Interviewer: The target is a GCN5-related N-acetyltransferase from Cyanophyceae, or possibly one domain of it: MLQVTYKTNLDNVDWHQMKSVLRADAFDNGRSHAQLKKSFENSYATCIAYADNQIIGTARVLSDGVCNAYIVDVWTLTIYRRQGIARTMMQIILEKLKGQHVYLTQVASYLFTAQDRLMANS

The starting binder is an antibody Fv with these chains: VH: EVQLEESGPELVRPGTSVKISCKASGYTFIMLIYGWVKQRPGHGFEWIGDIDFIEMEITNNEKFRGKAILTADTSSSTAYMQLSSLTSEDSAVYFCARDTDDNVTLAYWGQGTSVTVSS VL: DIVLTQAAFSNPVTLGASASISCRSSKSLQHSKGITIRYWYLQKPGQSPQLLIYQSPNGESGAPDRFSGSGSGTDFTLRISRVEAEDVGVYYCAQMFHLTFTFGGGTKLEIK

This is the structural model for those sequences.
Amino acid sequence: MLQVTYKTNLDNVDWHQMKSVLRADAFDNGRSHAQLKKSFENSYATCIAYADNQIIGTARVLSDGVCNAYIVDVWTLTIYRRQGIARTMMQIILEKLKGQHVYLTQVASYLFTAQDRLMANS
Amino acid sequence: EVQLEESGPELVRPGTSVKISCKASGYTFIMLIYGWVKQRPGHGFEWIGDIDFIEMEITNNEKFRGKAILTADTSSSTAYMQLSSLTSEDSAVYFCARDTDDNVTLAYWGQGTSVTVSS
Amino acid sequence: DIVLTQAAFSNPVTLGASASISCRSSKSLQHSKGITIRYWYLQKPGQSPQLLIYQSPNGESGAPDRFSGSGSGTDFTLRISRVEAEDVGVYYCAQMFHLTFTFGGGTKLEIK
Repeated sequence: MLQVTYKTNLDNVDWHQMKSVLRADAFDNGRSHAQLKKSFENSYATCIAYADNQIIGTARVLSDGVCNAYIVDVWTLTIYRRQGIARTMMQIILEKLKGQHVYLTQVASYLFTAQDRLMANS
Repeated sequence: EVQLEESGPELVRPGTSVKISCKASGYTFIMLIYGWVKQRPGHGFEWIGDIDFIEMEITNNEKFRGKAILTADTSSSTAYMQLSSLTSEDSAVYFCARDTDDNVTLAYWGQGTSVTVSS
Repeated sequence: DIVLTQAAFSNPVTLGASASISCRSSKSLQHSKGITIRYWYLQKPGQSPQLLIYQSPNGESGAPDRFSGSGSGTDFTLRISRVEAEDVGVYYCAQMFHLTFTFGGGTKLEIK
């Protein structure tokens, strides 16, 4: 079975590999590896998924930590989609956004305060 | 438990369009993947496509390119499929289906919507 | 471009005996990159399909332990031990590869 590791820090991230895999999977918007690094370092929260030390998924959050959070750069390498990787990254990120209004910009809509729902079910 | 309720039967004319709805119960609407499947007698099942809100990805069977358009309304927890340029070949039962929390796609199916195209 | 082929009818079985339903893929994905997921569905008369097995050999919620799946390469089998009258229906294999789904034509279970 596929073994996936999820990291929420940026320690030892290979930004050249990230650029290369995003470009190869047609998710590249022209950022250099240095610009990718800056984007992730300036994020309120991040999640990077790995399989065998290869970057296979990303998600990051733009937020002031108080009111509004925008989840961006949500991506899973195409050959690994539909295995719950994006869902897991989202769950990890949403835990950090408790009490904020969360937007997934790719849907272009107000999503919900998902953490309130998760907390109510616990 | 997320249950799927599909819209009722449609009797439509050739050359028109029809929009079928699939309403999901519950808060987790955007966390699930919703697919659409066509069933005609003697033709089995044909996968039309599915929509993944987290990945913002609509995956379509190439056979249905230009025929089926998948959309959704997150505020009403409803997925939609619009069929255009209807012909008798489009007369079928159309199912919506969703995955499980364990990422098993097309695991739970709605009751189906019958579409009949006649002149 | 993958086609899943099933015989239209199973070999008839008596109640309580075992039955096997075969599915053949037109292409082996054994050496392909990517994840292949395999499915078995049962559609009883007048009902929506119900998922029995995903990724052979696995059961799904609501499926009795009497159902098991096996196979590799191009040949897949659903085995039903101790067939019951309520098992009557059409069994479909299906496969997902590179985010696309393909269904077999269905096999009707026949009981003697």

Where do they meet?

Designer: Mostly around the target's arginines. Heavy-chain E57, D50 and D99 form salt bridges with target R81, R82 and R87, respectively. Heavy-chain M31 and I54 rest against the target helix carrying A86, R87 and M90, while the light chain touches target R81 to Q83. Numbering is sequential along each chain, without an antibody scheme. Nothing here is measured in a lab: structures and effects alike come from a computed prediction.

Interviewer: What does heavy-chain E57D do?

Designer: E57, in CDR-H2, lies against target R81 and pairs with its charge. The variant scores level with the start, which remains the baseline. Aspartate keeps the salt bridge but loses the packing as the pose shifts, so charge may matter more here than length.

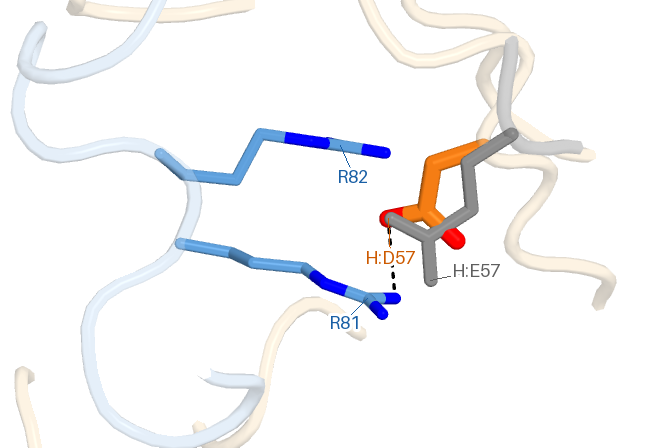
Heavy-chain E57D near target R81 and R82, with the old side chain gray, the new one orange and target residues blue. Here and below, any dashes link polar atoms that lie close in one sampled model; the text follows the consensus of the predictions, so the two can differ.

Interviewer: And heavy-chain Y27A?

Designer: This CDR-H1 tyrosine has no consistent contact with the target. The calculation is essentially indifferent to its removal, and the baseline stands. The pose shifts and alanine grazes target A120, but the ring apparently contributes little.

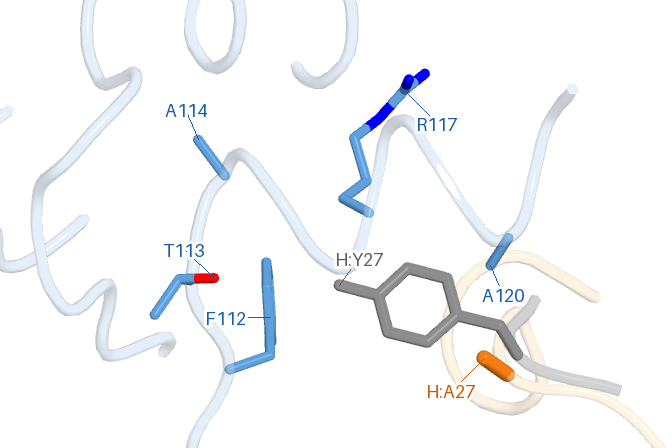
Heavy-chain Y27A with target F112, T113, A114, R117 and A120.

Interviewer: How about heavy-chain L32Y, in the same loop?

Designer: L32 only brushes target R87. Tyrosine is predicted to strengthen binding and enters the baseline. It packs against R87, and light-chain N58 gains a hydrogen bond to the backbone of target L2. A flat aromatic ring probably offers arginine a better surface than leucine does.

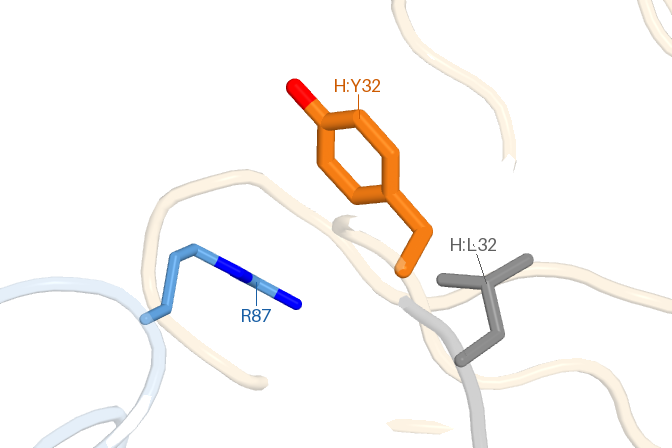
Heavy-chain L32Y beside target R87.

Interviewer: What happens with heavy-chain D50Q + light-chain I35S?

Designer: D50 presses against target R82 in a salt bridge, and I35, in CDR-L1, touches target Q83. The pair scores below the baseline and is dropped. Glutamine hardly reaches R82, serine makes no lasting contact, and the shifted pose takes heavy-chain Y32 off target R87. The lost charge is a plausible cause, although heavy-chain E57 now pairs with R82, and neither substitution is tested alone.

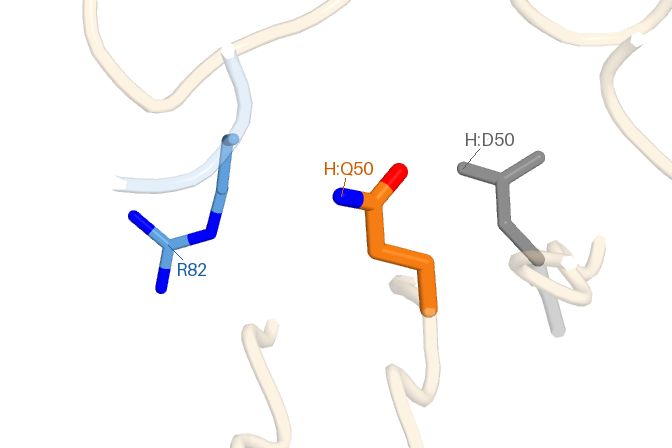
Heavy-chain D50Q beside target R82.

Interviewer: And heavy-chain I54Y?

Designer: I54, in CDR-H2, sits against target A86, R87 and M90. Tyrosine is strongly disfavored by the calculation, so isoleucine stays. No reliable arrangement of the complex emerges, leaving no new contacts to interpret. The ring may simply be too bulky for that spot on the helix.

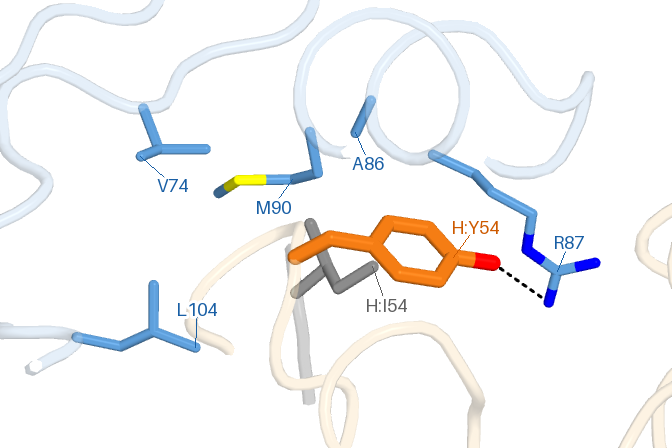
Heavy-chain I54Y with target V74, A86, R87, M90 and L104.

Interviewer: What about heavy-chain V104G, in CDR-H3?

Designer: The valine has no stable partner on the target. This variant scores above the baseline and replaces it. Glycine has no stable partner either, and heavy-chain N103 leaves target G84 as the pose shifts. The contacts do not explain the gain, though glycine might let the loop settle differently.

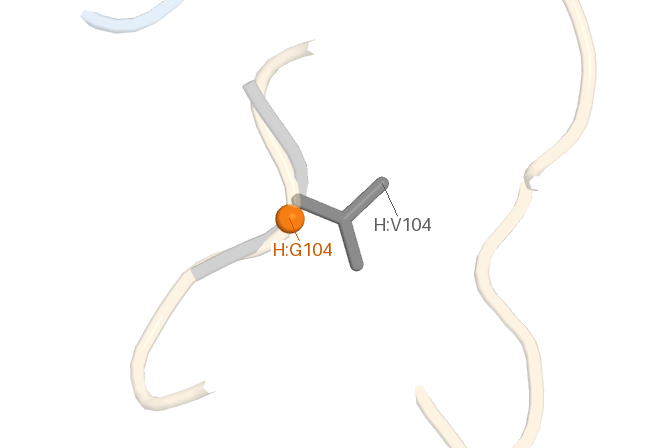
Heavy-chain V104G, with no target residue near enough to draw.

Interviewer: How does heavy-chain T59I+D99K fare?

Designer: T59, in CDR-H2, skims target R82, while D99, in CDR-H3, forms a salt bridge with target R87. The combination is predicted to weaken binding greatly and is discarded. The antibody takes a different pose, with isoleucine against R82 and lysine close to that same positive side chain. Trading a salt bridge for repulsion is the likely problem, but isoleucine's share is unknown.

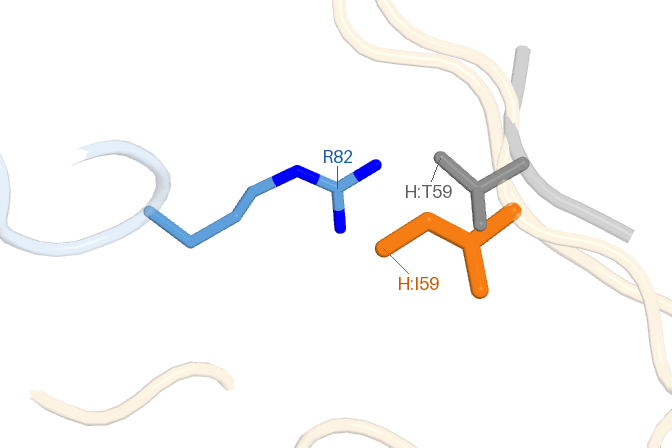
Heavy-chain T59I beside target R82.

Interviewer: And heavy-chain Y32H + light-chain P57F?

Designer: Y32 lies along target R87, and P57, in CDR-L2, has only glancing contact with target M1 and L2. The calculation disfavors the pair, so neither is kept. Histidine still packs against R87 and adds a hydrogen bond. Phenylalanine meets target L2, Y80 and Q83, with hydrogen bonds from its backbone to L2 and Q83. However, the pose shifts, separating heavy-chain M31 from target L94 and light-chain L99 from target R82. Those losses may outweigh the local gains.

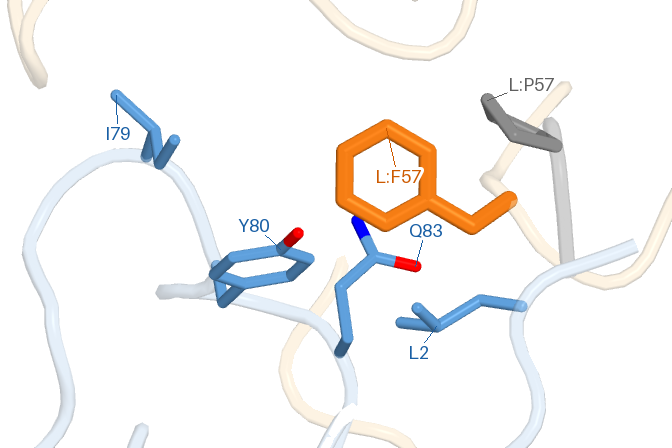
Light-chain P57F with target L2, I79, Y80 and Q83.

Interviewer: What comes of heavy-chain E55L+D99E?

Designer: In the baseline, E55 of CDR-H2 hydrogen-bonds to target T76, touches target R81 and A86, and forms a salt bridge with R81. D99 pairs with target R87. The variant is favored by the calculation, and both substitutions carry forward. In a shifted pose, leucine nestles among target V74, W75, T76, R81 and A86, while glutamate preserves the bridge to R87. Broader nonpolar packing could repay the lost polar bonds, though the longer acid may also contribute.

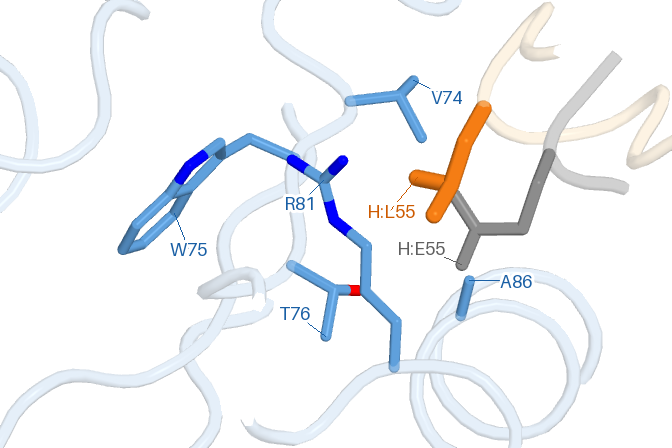
Heavy-chain E55L with target V74, W75, T76, R81 and A86.

Interviewer: And heavy-chain I33V?

Designer: I33, in CDR-H1, leans on target R82. Predicted binding is about the same, so the baseline keeps isoleucine. Valine maintains that contact through a shift in pose, suggesting that the extra carbon is dispensable.

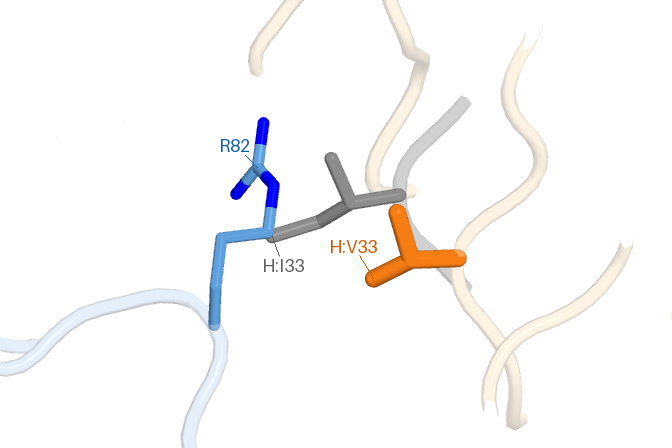
Heavy-chain I33V beside target R82.

Interviewer: What about heavy-chain T28M+M56G?

Designer: T28, in CDR-H1, makes no regular contact, whereas M56, in CDR-H2, rests on target Q106 and V107. Together the substitutions score above the baseline, and both are adopted. The new methionine grazes target L94, F112 and D116, and glycine retains only a trace of the old contacts. The pose shifts, and light-chain I35 regains its packing against target Q83. The antibody may seat itself better, but neither substitution can take the credit alone.

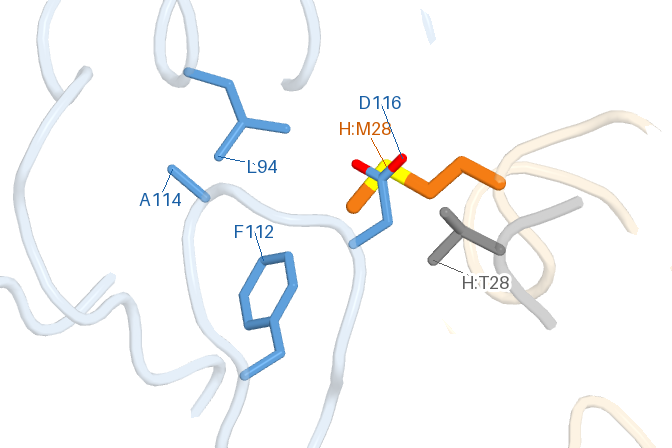
Heavy-chain T28M with target L94, F112, A114 and D116.

Interviewer: How does heavy-chain I33K + light-chain G34N turn out?

Designer: I33 touches target R82, while G34, in CDR-L1, has no settled contact. This variant scores far below the baseline and is set aside. Lysine still lies against R82, bringing like charges together, and asparagine just reaches target I79 in a shifted pose. Since valine is tolerated at heavy-chain 33, repulsion is a reasonable suspect, though losing the light-chain glycine could also matter.

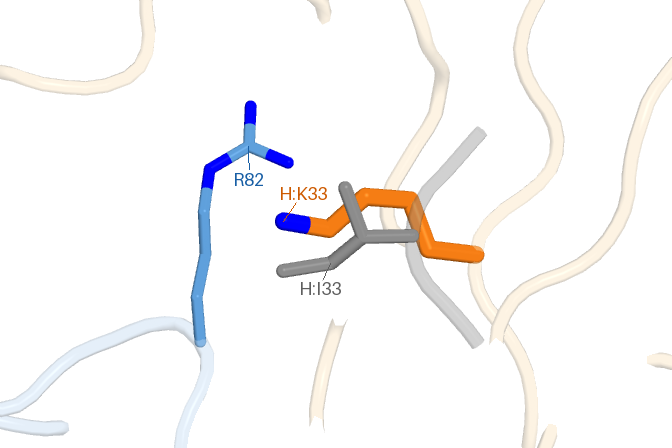
Heavy-chain I33K beside target R82.

Interviewer: What does heavy-chain E57D do on the present baseline?

Designer: E57 still forms its salt bridge with target R81. The calculation again finds little difference, and glutamate stays. Aspartate makes the same bridge, so either acid seems to serve.

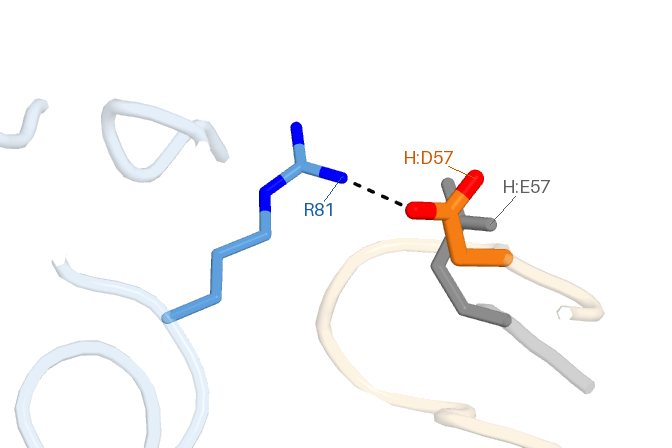
Heavy-chain E57D beside target R81.

Interviewer: And heavy-chain M28I+M31F?

Designer: M28 lightly touches target L94, F112 and D116, and M31 lies across target R87, M90 and L94. The pair is predicted to weaken binding, so both methionines remain. Isoleucine loses those light contacts. Phenylalanine keeps R87 and L94, and its backbone hydrogen-bonds to R87, but it loses M90. Flexible methionines may follow this surface better, although the two effects cannot be separated.

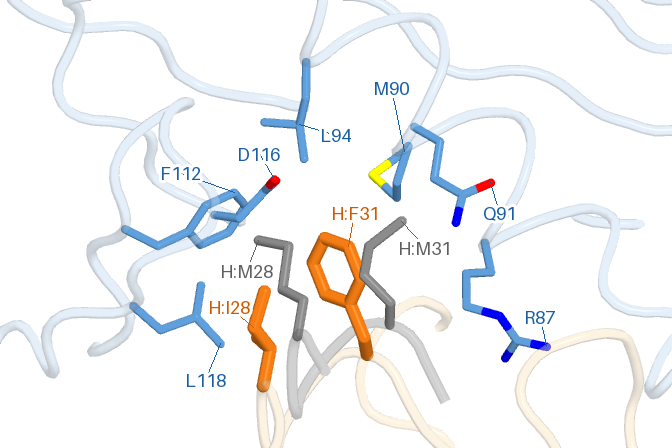
Heavy-chain M28I+M31F with target R87, M90, Q91, L94, F112, D116 and L118.

Interviewer: What about light-chain H98N?

Designer: This CDR-L3 histidine has no persistent target contact. The variant scores on a par with the baseline and is not adopted. Asparagine finds no partner either, which probably explains the neutral result.

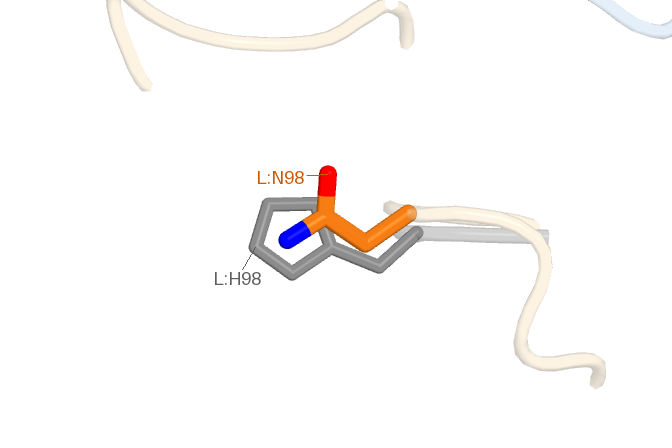
Light-chain H98N, with no target residue near enough to draw.

Interviewer: Which design comes out best overall?

Designer: The one with heavy-chain T28M+L32Y+E55L+M56G+D99E+V104G and the original light chain. It scores far above the start, and its interface is predicted with confidence: VH: EVQLEESGPELVRPGTSVKISCKASGYMFIMYIYGWVKQRPGHGFEWIGDIDFILGEITNNEKFRGKAILTADTSSSTAYMQLSSLTSEDSAVYFCARETDDNGTLAYWGQGTSVTVSS VL: DIVLTQAAFSNPVTLGASASISCRSSKSLQHSKGITIRYWYLQKPGQSPQLLIYQSPNGESGAPDRFSGSGSGTDFTLRISRVEAEDVGVYYCAQMFHLTFTFGGGTKLEIK

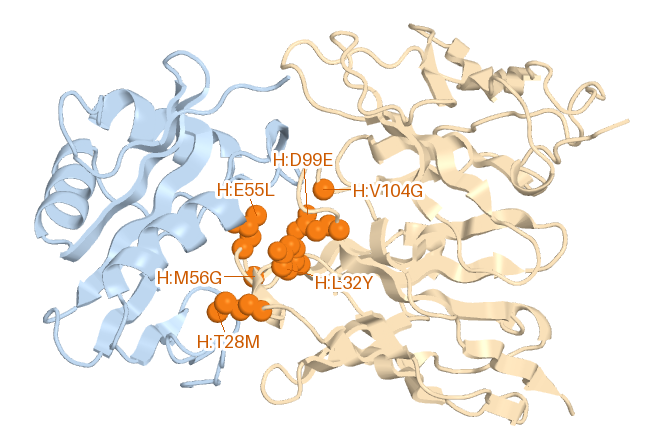
The whole final complex, with the target pale blue, the binder pale orange and side chains that differ from the start as orange spheres.

Interviewer: So what does this target want from a binder?

Designer: The predictions favor meeting its arginines with both negative charge and packing. Acids at heavy-chain 57, 50 and 99 pair with target R81, R82 and R87, respectively, and either acid suits position 57. Tyrosine at heavy-chain 32 flanks R87, while isoleucine or valine at 33 flanks R82, alongside light-chain M96 and L99.

Nearby, they favor aliphatic or flexible nonpolar side chains: heavy-chain M31 and I54 on the target helix, and heavy-chain L55 against target V74 to T76. Glycine is preferred to valine at heavy-chain 104, and in the final model its backbone hydrogen-bonds to that of target R82. Heavy-chain L55 with E99, and M28 with G56, are supported only as pairs.

The predictions argue against tyrosine at heavy-chain 54 and, less directly because the evidence comes from paired substitutions, against lysine at heavy-chain 33 or 99, losing the acid at 50, or stiffer side chains at 28 and 31. They also caution against adding local contacts at the cost of packing elsewhere around target R82 and the helix.